# Nanobody variants against Arabidopsis FAD synthetase 1

The target was chloroplastic FAD synthetase 1 (RIBF1) from Arabidopsis thaliana.

Target sequence: AEGLSPVAGGIVALGKFDALHIGHRELAIQAARIGTPYLLSFVGLAEVLGWKPRAPIVAKCDRKRVLSSWASYCGNIAPVEFEIEFASVRHLNPQQFVEKLSRELRVCGVVAGENYRFGYRASGDASELVRLCKDFGISAYIINSVMDKNQVSVNTEEEDSKSKERGQVSSTRVRHALAAGDVRYVTELLGRPHRVISRTRTQDLTSKRGRISLQTSSLLNLPPGNGVYKACSLIVGDKHPISCKVIVDTSNLYIETEEERFHNSDESQEFQLLGIEFG

Starting nanobody, numbered sequentially along the chain: ELQLVESGGGLVQAGGSLTVSCAASGFTFSDVAMGWSRQAPGKERELVAAITYGGSTRYADTVKGRFTISRDNAKNTLYLQMNSLKPEDTAMYYCAAKYWYHEHLSDDWDIWGQGTQVTVSG

Here is the predicted structure of the unmutated complex.
Amino acid sequence: AEGLSPVAGGIVALGKFDALHIGHRELAIQAARIGTPYLLSFVGLAEVLGWKPRAPIVAKCDRKRVLSSWASYCGNIAPVEFEIEFASVRHLNPQQFVEKLSRELRVCGVVAGENYRFGYRASGDASELVRLCKDFGISAYIINSVMDKNQVSVNTEEEDSKSKERGQVSSTRVRHALAAGDVRYVTELLGRPHRVISRTRTQDLTSKRGRISLQTSSLLNLPPGNGVYKACSLIVGDKHPISCKVIVDTSNLYIETEEERFHNSDESQEFQLLGIEFG
Amino acid sequence: ELQLVESGGGLVQAGGSLTVSCAASGFTFSDVAMGWSRQAPGKERELVAAITYGGSTRYADTVKGRFTISRDNAKNTLYLQMNSLKPEDTAMYYCAAKYWYHEHLSDDWDIWGQGTQVTVSG
């Protein structure tokens, strides 16, 4: 058992899993149909590339909840994220990467989207992934893109090739929908309401006027654009969600509710995690 | 600071040609794939063309044969030569960059420019 990777014998979905949107969920579903599903994620990219990190779509602390919610789609087995330091694979060519999957990680198979690129300077494509996996004894499954359902239902029986050119679900589309404040569309793209996590000072939860004021700098992930959102839920610990209205502006997020008793947090002046669901 | 700055957009008659360019700064150009996406009014942003550091290219079916993507790695500049332009090519054209190492492919880009407008009349 010593020396075995945590993903040994598993089926790993390959990709960038920033949003955990319905396209990412489909990769996990397909992996689960074949074996034990994992998502293979790279960490440390911004540091290696010298880039400033973007606000994540899903808060790191919230990712396990989201993946657990996929269990019902995945044969009652929630997919698990496995993280690889990007620096350790940055210069591997496509063959070296597949060799690592086979010999070091000992995966049984991979699932990837049809436009997947990998290896140093993106030198490998999905067709090369399949060929190399065959050479190394790993199963490879290429999955068609998940289309935005708003277009699929209206496209009057268009052929598959036309639908692939338009309406593809993507993290970029999620970010644009969030910036536009279109939380209903975000819900459709994610397959769940968008949840924003705040690390909130306990003293900020004690307002008695029925309004909580948070700075946007306390948010751990990307909020929707400035606006008023009437059908939101406030989540504090394991308690039942509290219906609320949320007002987002550039510097602040205001939560208004008829309930006043949620401010009875621990008097130790600790920080607490607060969840805000839009939609 | 990380920047992508597009230029070269404008008004052109159907059947005409136009080149747009994108200057990149603040990151290692050799580590990125570059691409052009476009957004017409009322439509979602769509990939037009992408190019790796090594020169491998990919085009949307709607522009294949008419558009050519290229990069000058010494000048940190990306180009899109657009020939045989049609009114449906009218859009804001965005330059983008990403590190294409292990991604589930969609239009997911890490850095975006502000865009340059291309308008095709006729």

All structures and binding outcomes here were computed, and none was checked by experiment.

## 1. H102Y

The first step replaced H102 in the binder's CDR3 with tyrosine. The starting design, which served as the first reference, had no reliable pose from which to read contacts. Predicted binding stayed about level, and the change was not kept. Y102 lay against target F42, F86, V89, F97, F118 and G119, but reaching this hydrophobic pocket was apparently not enough.

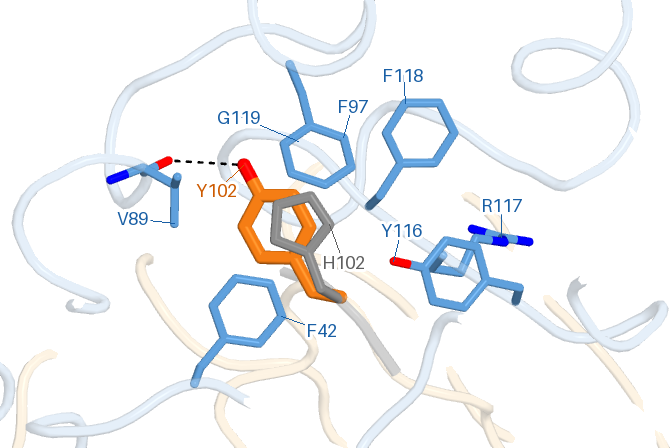
H102Y near target F42, V89, F97 and F118, with the old side chain gray, the new one orange and target residues blue. These views use one predicted model apiece and draw its polar contacts as dashes; the discussion ignores those that don't recur across predictions.

## 2. H104V

Valine went in at CDR3 position 104, where the histidine's contacts were likewise unknown. The variant came out even with the reference in the prediction and was set aside. It still could not be placed on the target with confidence.

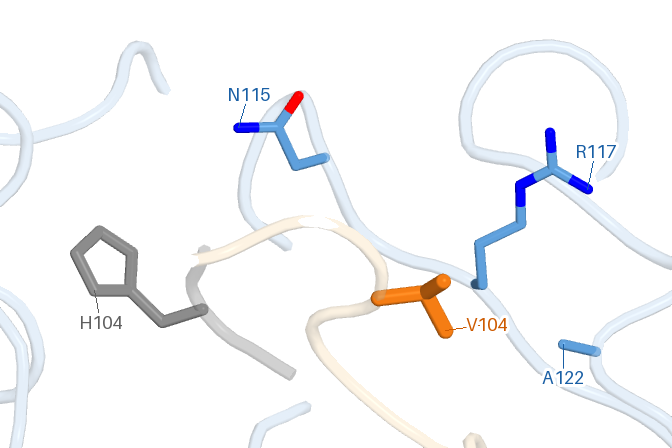
H104V near target N115, R117 and A122, with the old binder overlaid on the new pose.

## 3. H104N

The same histidine next became asparagine. This was predicted to boost binding greatly, and the variant became the reference. The binder now had a defined pose, with N104 resting against target loop residue N115. A compact polar amide may have suited this spot better than a ring or a branched hydrophobic group.

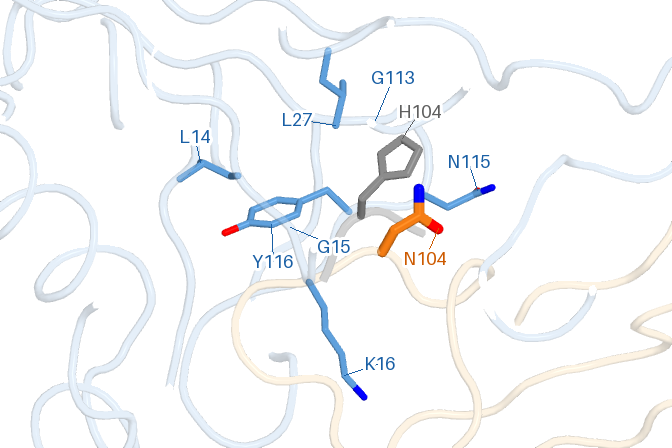
H104N among target G15, K16, G113, N115 and Y116.

## 4. D108K

Lysine replaced CDR3 residue D108, which formed salt bridges with target K16, R54 and R175, touched S171 and sat near the acidic D18. The variant fell far behind in the prediction, so D108 stayed. No reliable pose remained, probably because the change put a positive charge among three basic side chains.

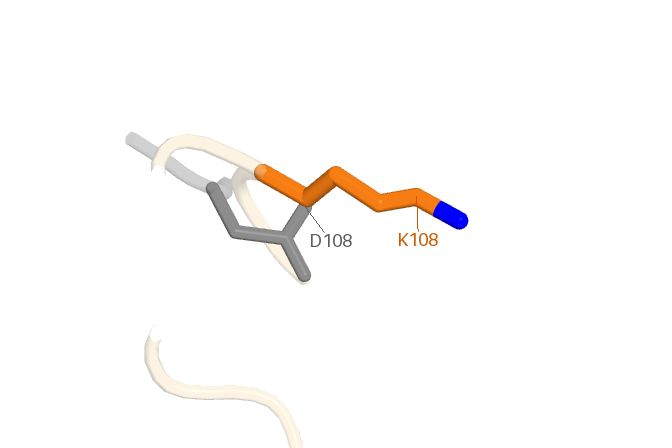
D108K with the old binder overlaid on the new pose and no target residue near enough to draw.

## 5. S56Q

S56 in CDR2, which only grazed target R117, became glutamine. Expected affinity was essentially unchanged, and serine was retained. Q56 hydrogen-bonded to R117, while binder V32 lost its contact with target W51. The gains and losses may have cancelled.

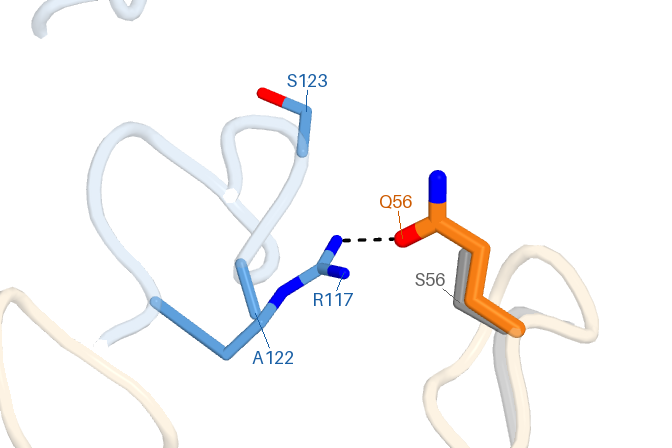
S56Q beside target R117, A122 and S123.

## 6. D108M

This step put methionine in place of binder D108, the salt-bridge partner of target K16, R54 and R175. It underperformed badly in silico and was dropped. The pose again became uncertain. Since a neutral residue also failed, losing the carboxylate seemed costly even without added repulsion.

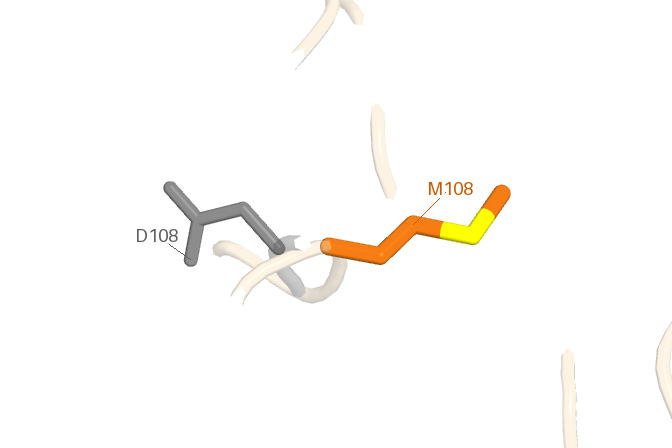
D108M with the old binder superimposed on the new pose and no target residue within drawing range.

## 7. R58Y

R58 in CDR2, in marginal contact with target E114 and N115, was changed to tyrosine. The variant came out ahead in the prediction and became the reference, now carrying H104N and R58Y.

Y58 itself only brushed N115. In CDR3, however, Y101 gained a hydrogen bond to the backbone of target V89 and a contact with G119, and binder L105 settled against target N115. The benefit may therefore have been indirect, through a better seated loop.

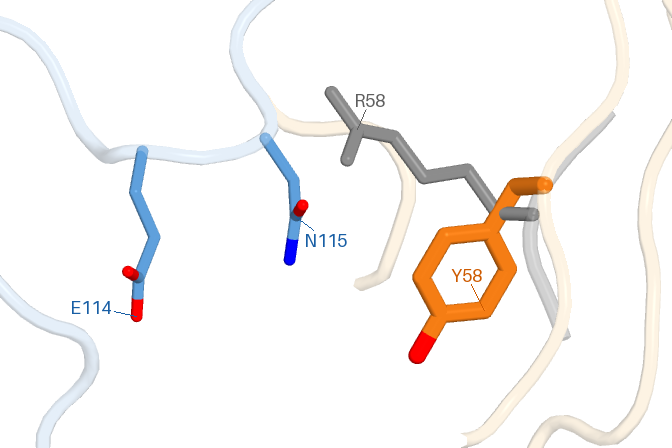
R58Y next to target E114 and N115.

## 8. V32R

Arginine replaced CDR1 residue V32, which leaned on target W51. The change was expected to reduce affinity sharply and was rejected. R32 still touched W51, but binder Y99 lost contact with target F86, and binder K43 came close to target K162 and R166. Those shifts, including the approach of like charges, may have contributed to the drop.

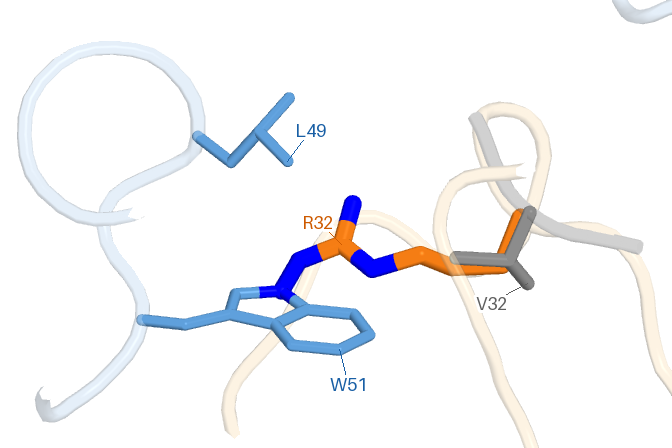
V32R beside target L49 and W51.

## 9. Y101F

This change removed the hydroxyl from CDR3 residue Y101, which contacted target F86, V89, R90, G119 and Y120 and hydrogen-bonded to the V89 backbone. Predicted binding hardly moved, and the reference stood. F101 lay against target K16, F42, L45 and F86. The hydroxyl seemed dispensable, perhaps because the ring found comparable packing nearby.

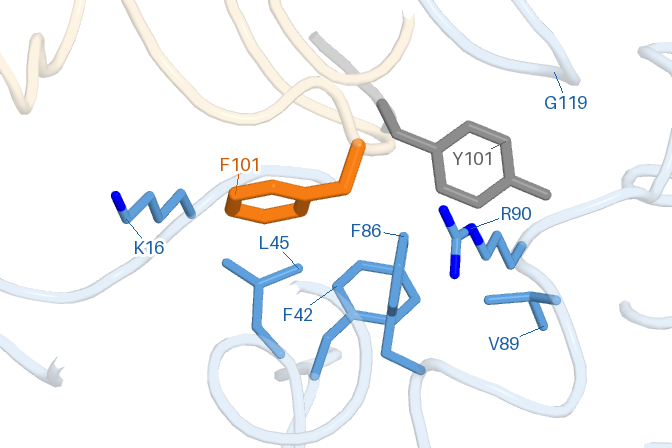
Y101F among target K16, F42, L45, F86 and V89.

## 10. V32Y

Binder V32, still resting on target W51, was next exchanged for tyrosine. The variant outperformed the reference by a wide margin in silico, so V32Y was carried forward with H104N and R58Y.

Y32 made only glancing contact with W51, which did not explain the result. Elsewhere, binder S56 and the T57 backbone gained hydrogen bonds to target R117, and binder Y58 gained one to target Q168. Closer engagement of CDR2 may have outweighed a few lost contacts.

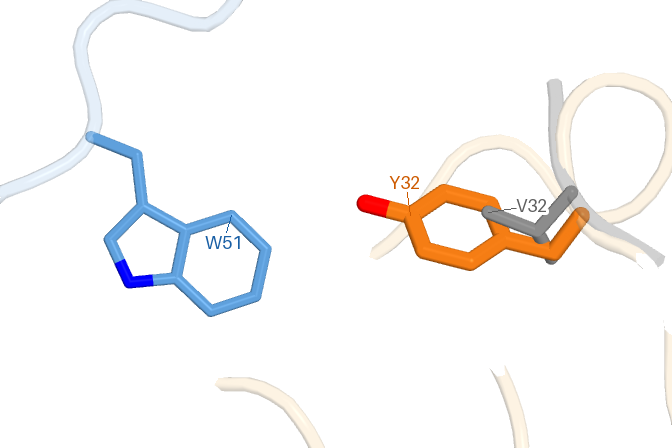
V32Y next to target W51.

## 11. W100I

Isoleucine replaced CDR3 residue W100, which spanned target F86, R90 and the loop from G119 to A122. The change was predicted to diminish binding severely, and tryptophan stayed. I100 reached only target R117 and A122, while binder S30 and Y53 lost interactions with target R121. The smaller side chain probably could not cover the surface that the broad indole had.

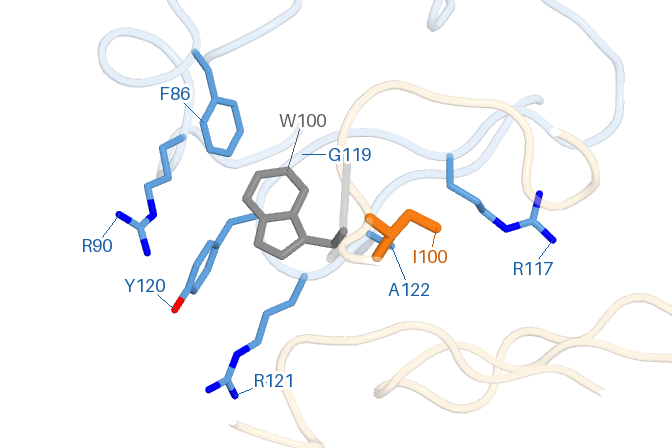
W100I with target F86, R90, R117, Y120, R121 and A122.

## 12. N104Y

Binder N104, lying against target N115, became tyrosine. This was expected to hurt a great deal, so it was not adopted. The model no longer gave a dependable pose. With histidine, valine and tyrosine all faring poorly, the position appeared to need both small size and polarity.

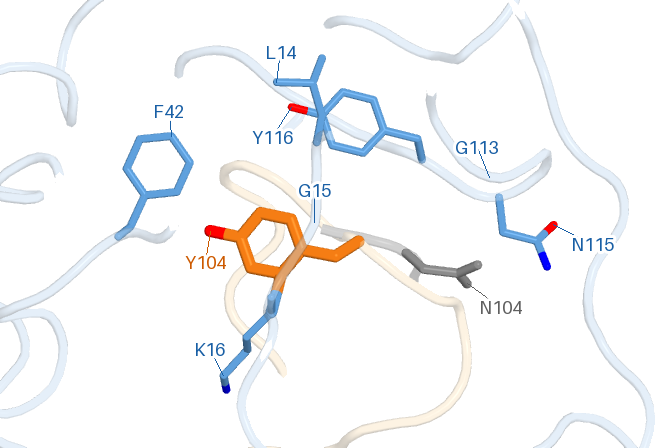
N104Y among target G15, K16, F42, N115 and Y116.

## 13. H102W

Tryptophan was tried at binder H102, which now sat among target F42, F86, V89, F97, F118 and G119 and hydrogen-bonded to the V89 and G119 backbones. The prediction was roughly a tie, leaving histidine in place. W102 touched the same residues and kept the bond to G119, though not the one to V89. The pocket seemed to accept a larger ring without rewarding it.

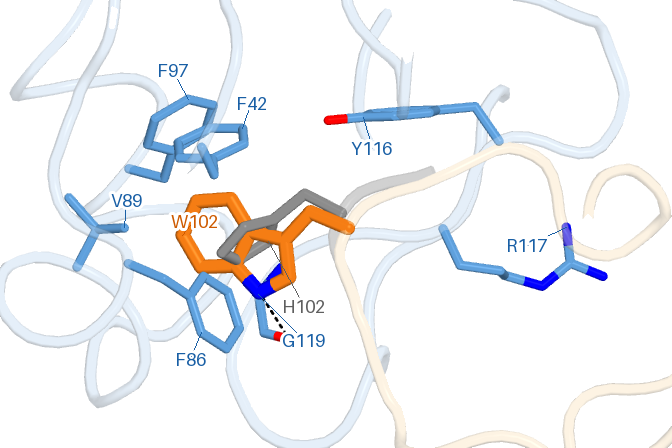
H102W among target F42, F86, V89, F97 and G119.

## 14. D108Y

Tyrosine took the place of binder D108, which was paired with target K16, R54 and R175. The variant came out far behind in the prediction and was discarded. The pose shifted, with Y108 lying against and hydrogen-bonding to target R54 and its backbone bonding to target T172. These neutral contacts apparently could not replace three salt bridges.

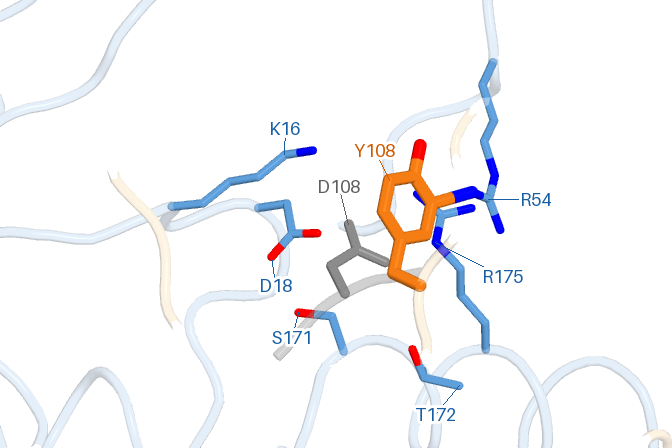
D108Y near target K16, D18, R54, T172 and R175.

## The best design and what the predictions favored

The best design combined V32Y, R58Y and H104N. It had a confidently modelled interface and far outperformed the start in silico.

Final sequence: ELQLVESGGGLVQAGGSLTVSCAASGFTFSDYAMGWSRQAPGKERELVAAITYGGSTYYADTVKGRFTISRDNAKNTLYLQMNSLKPEDTAMYYCAAKYWYHENLSDDWDIWGQGTQVTVSG

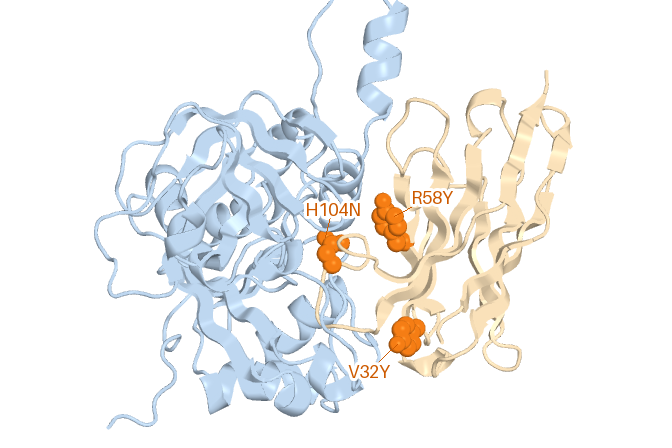
The final complex, with the target pale blue, the binder pale orange and the side chains that differ from the start as orange spheres.

CDR3 carried most of the modelled interface, and the predictions favored an aromatic run from Y99 to H102 against the target surface around F42, F86 and G119. Position 100 did much better with tryptophan than with isoleucine. Its neighbors were more tolerant, with phenylalanine about neutral at 101, and tyrosine or tryptophan about neutral at 102.

Further along the loop, the preference turned polar. It favored a small asparagine at 104 beside target N115 and an aspartate at 108 facing target K16, R54 and R175. Binder D107 also hydrogen-bonded to target H21, H24 and S171, and binder D110 paired with target R54, although neither was varied. Outside CDR3, tyrosine was favored at 32 and 58, possibly for its effect on contacts elsewhere.

For predicted affinity, the changes to avoid were removing the negative charge at 108, shrinking W100, placing a ring or a hydrophobic side chain at 104, and putting arginine at 32.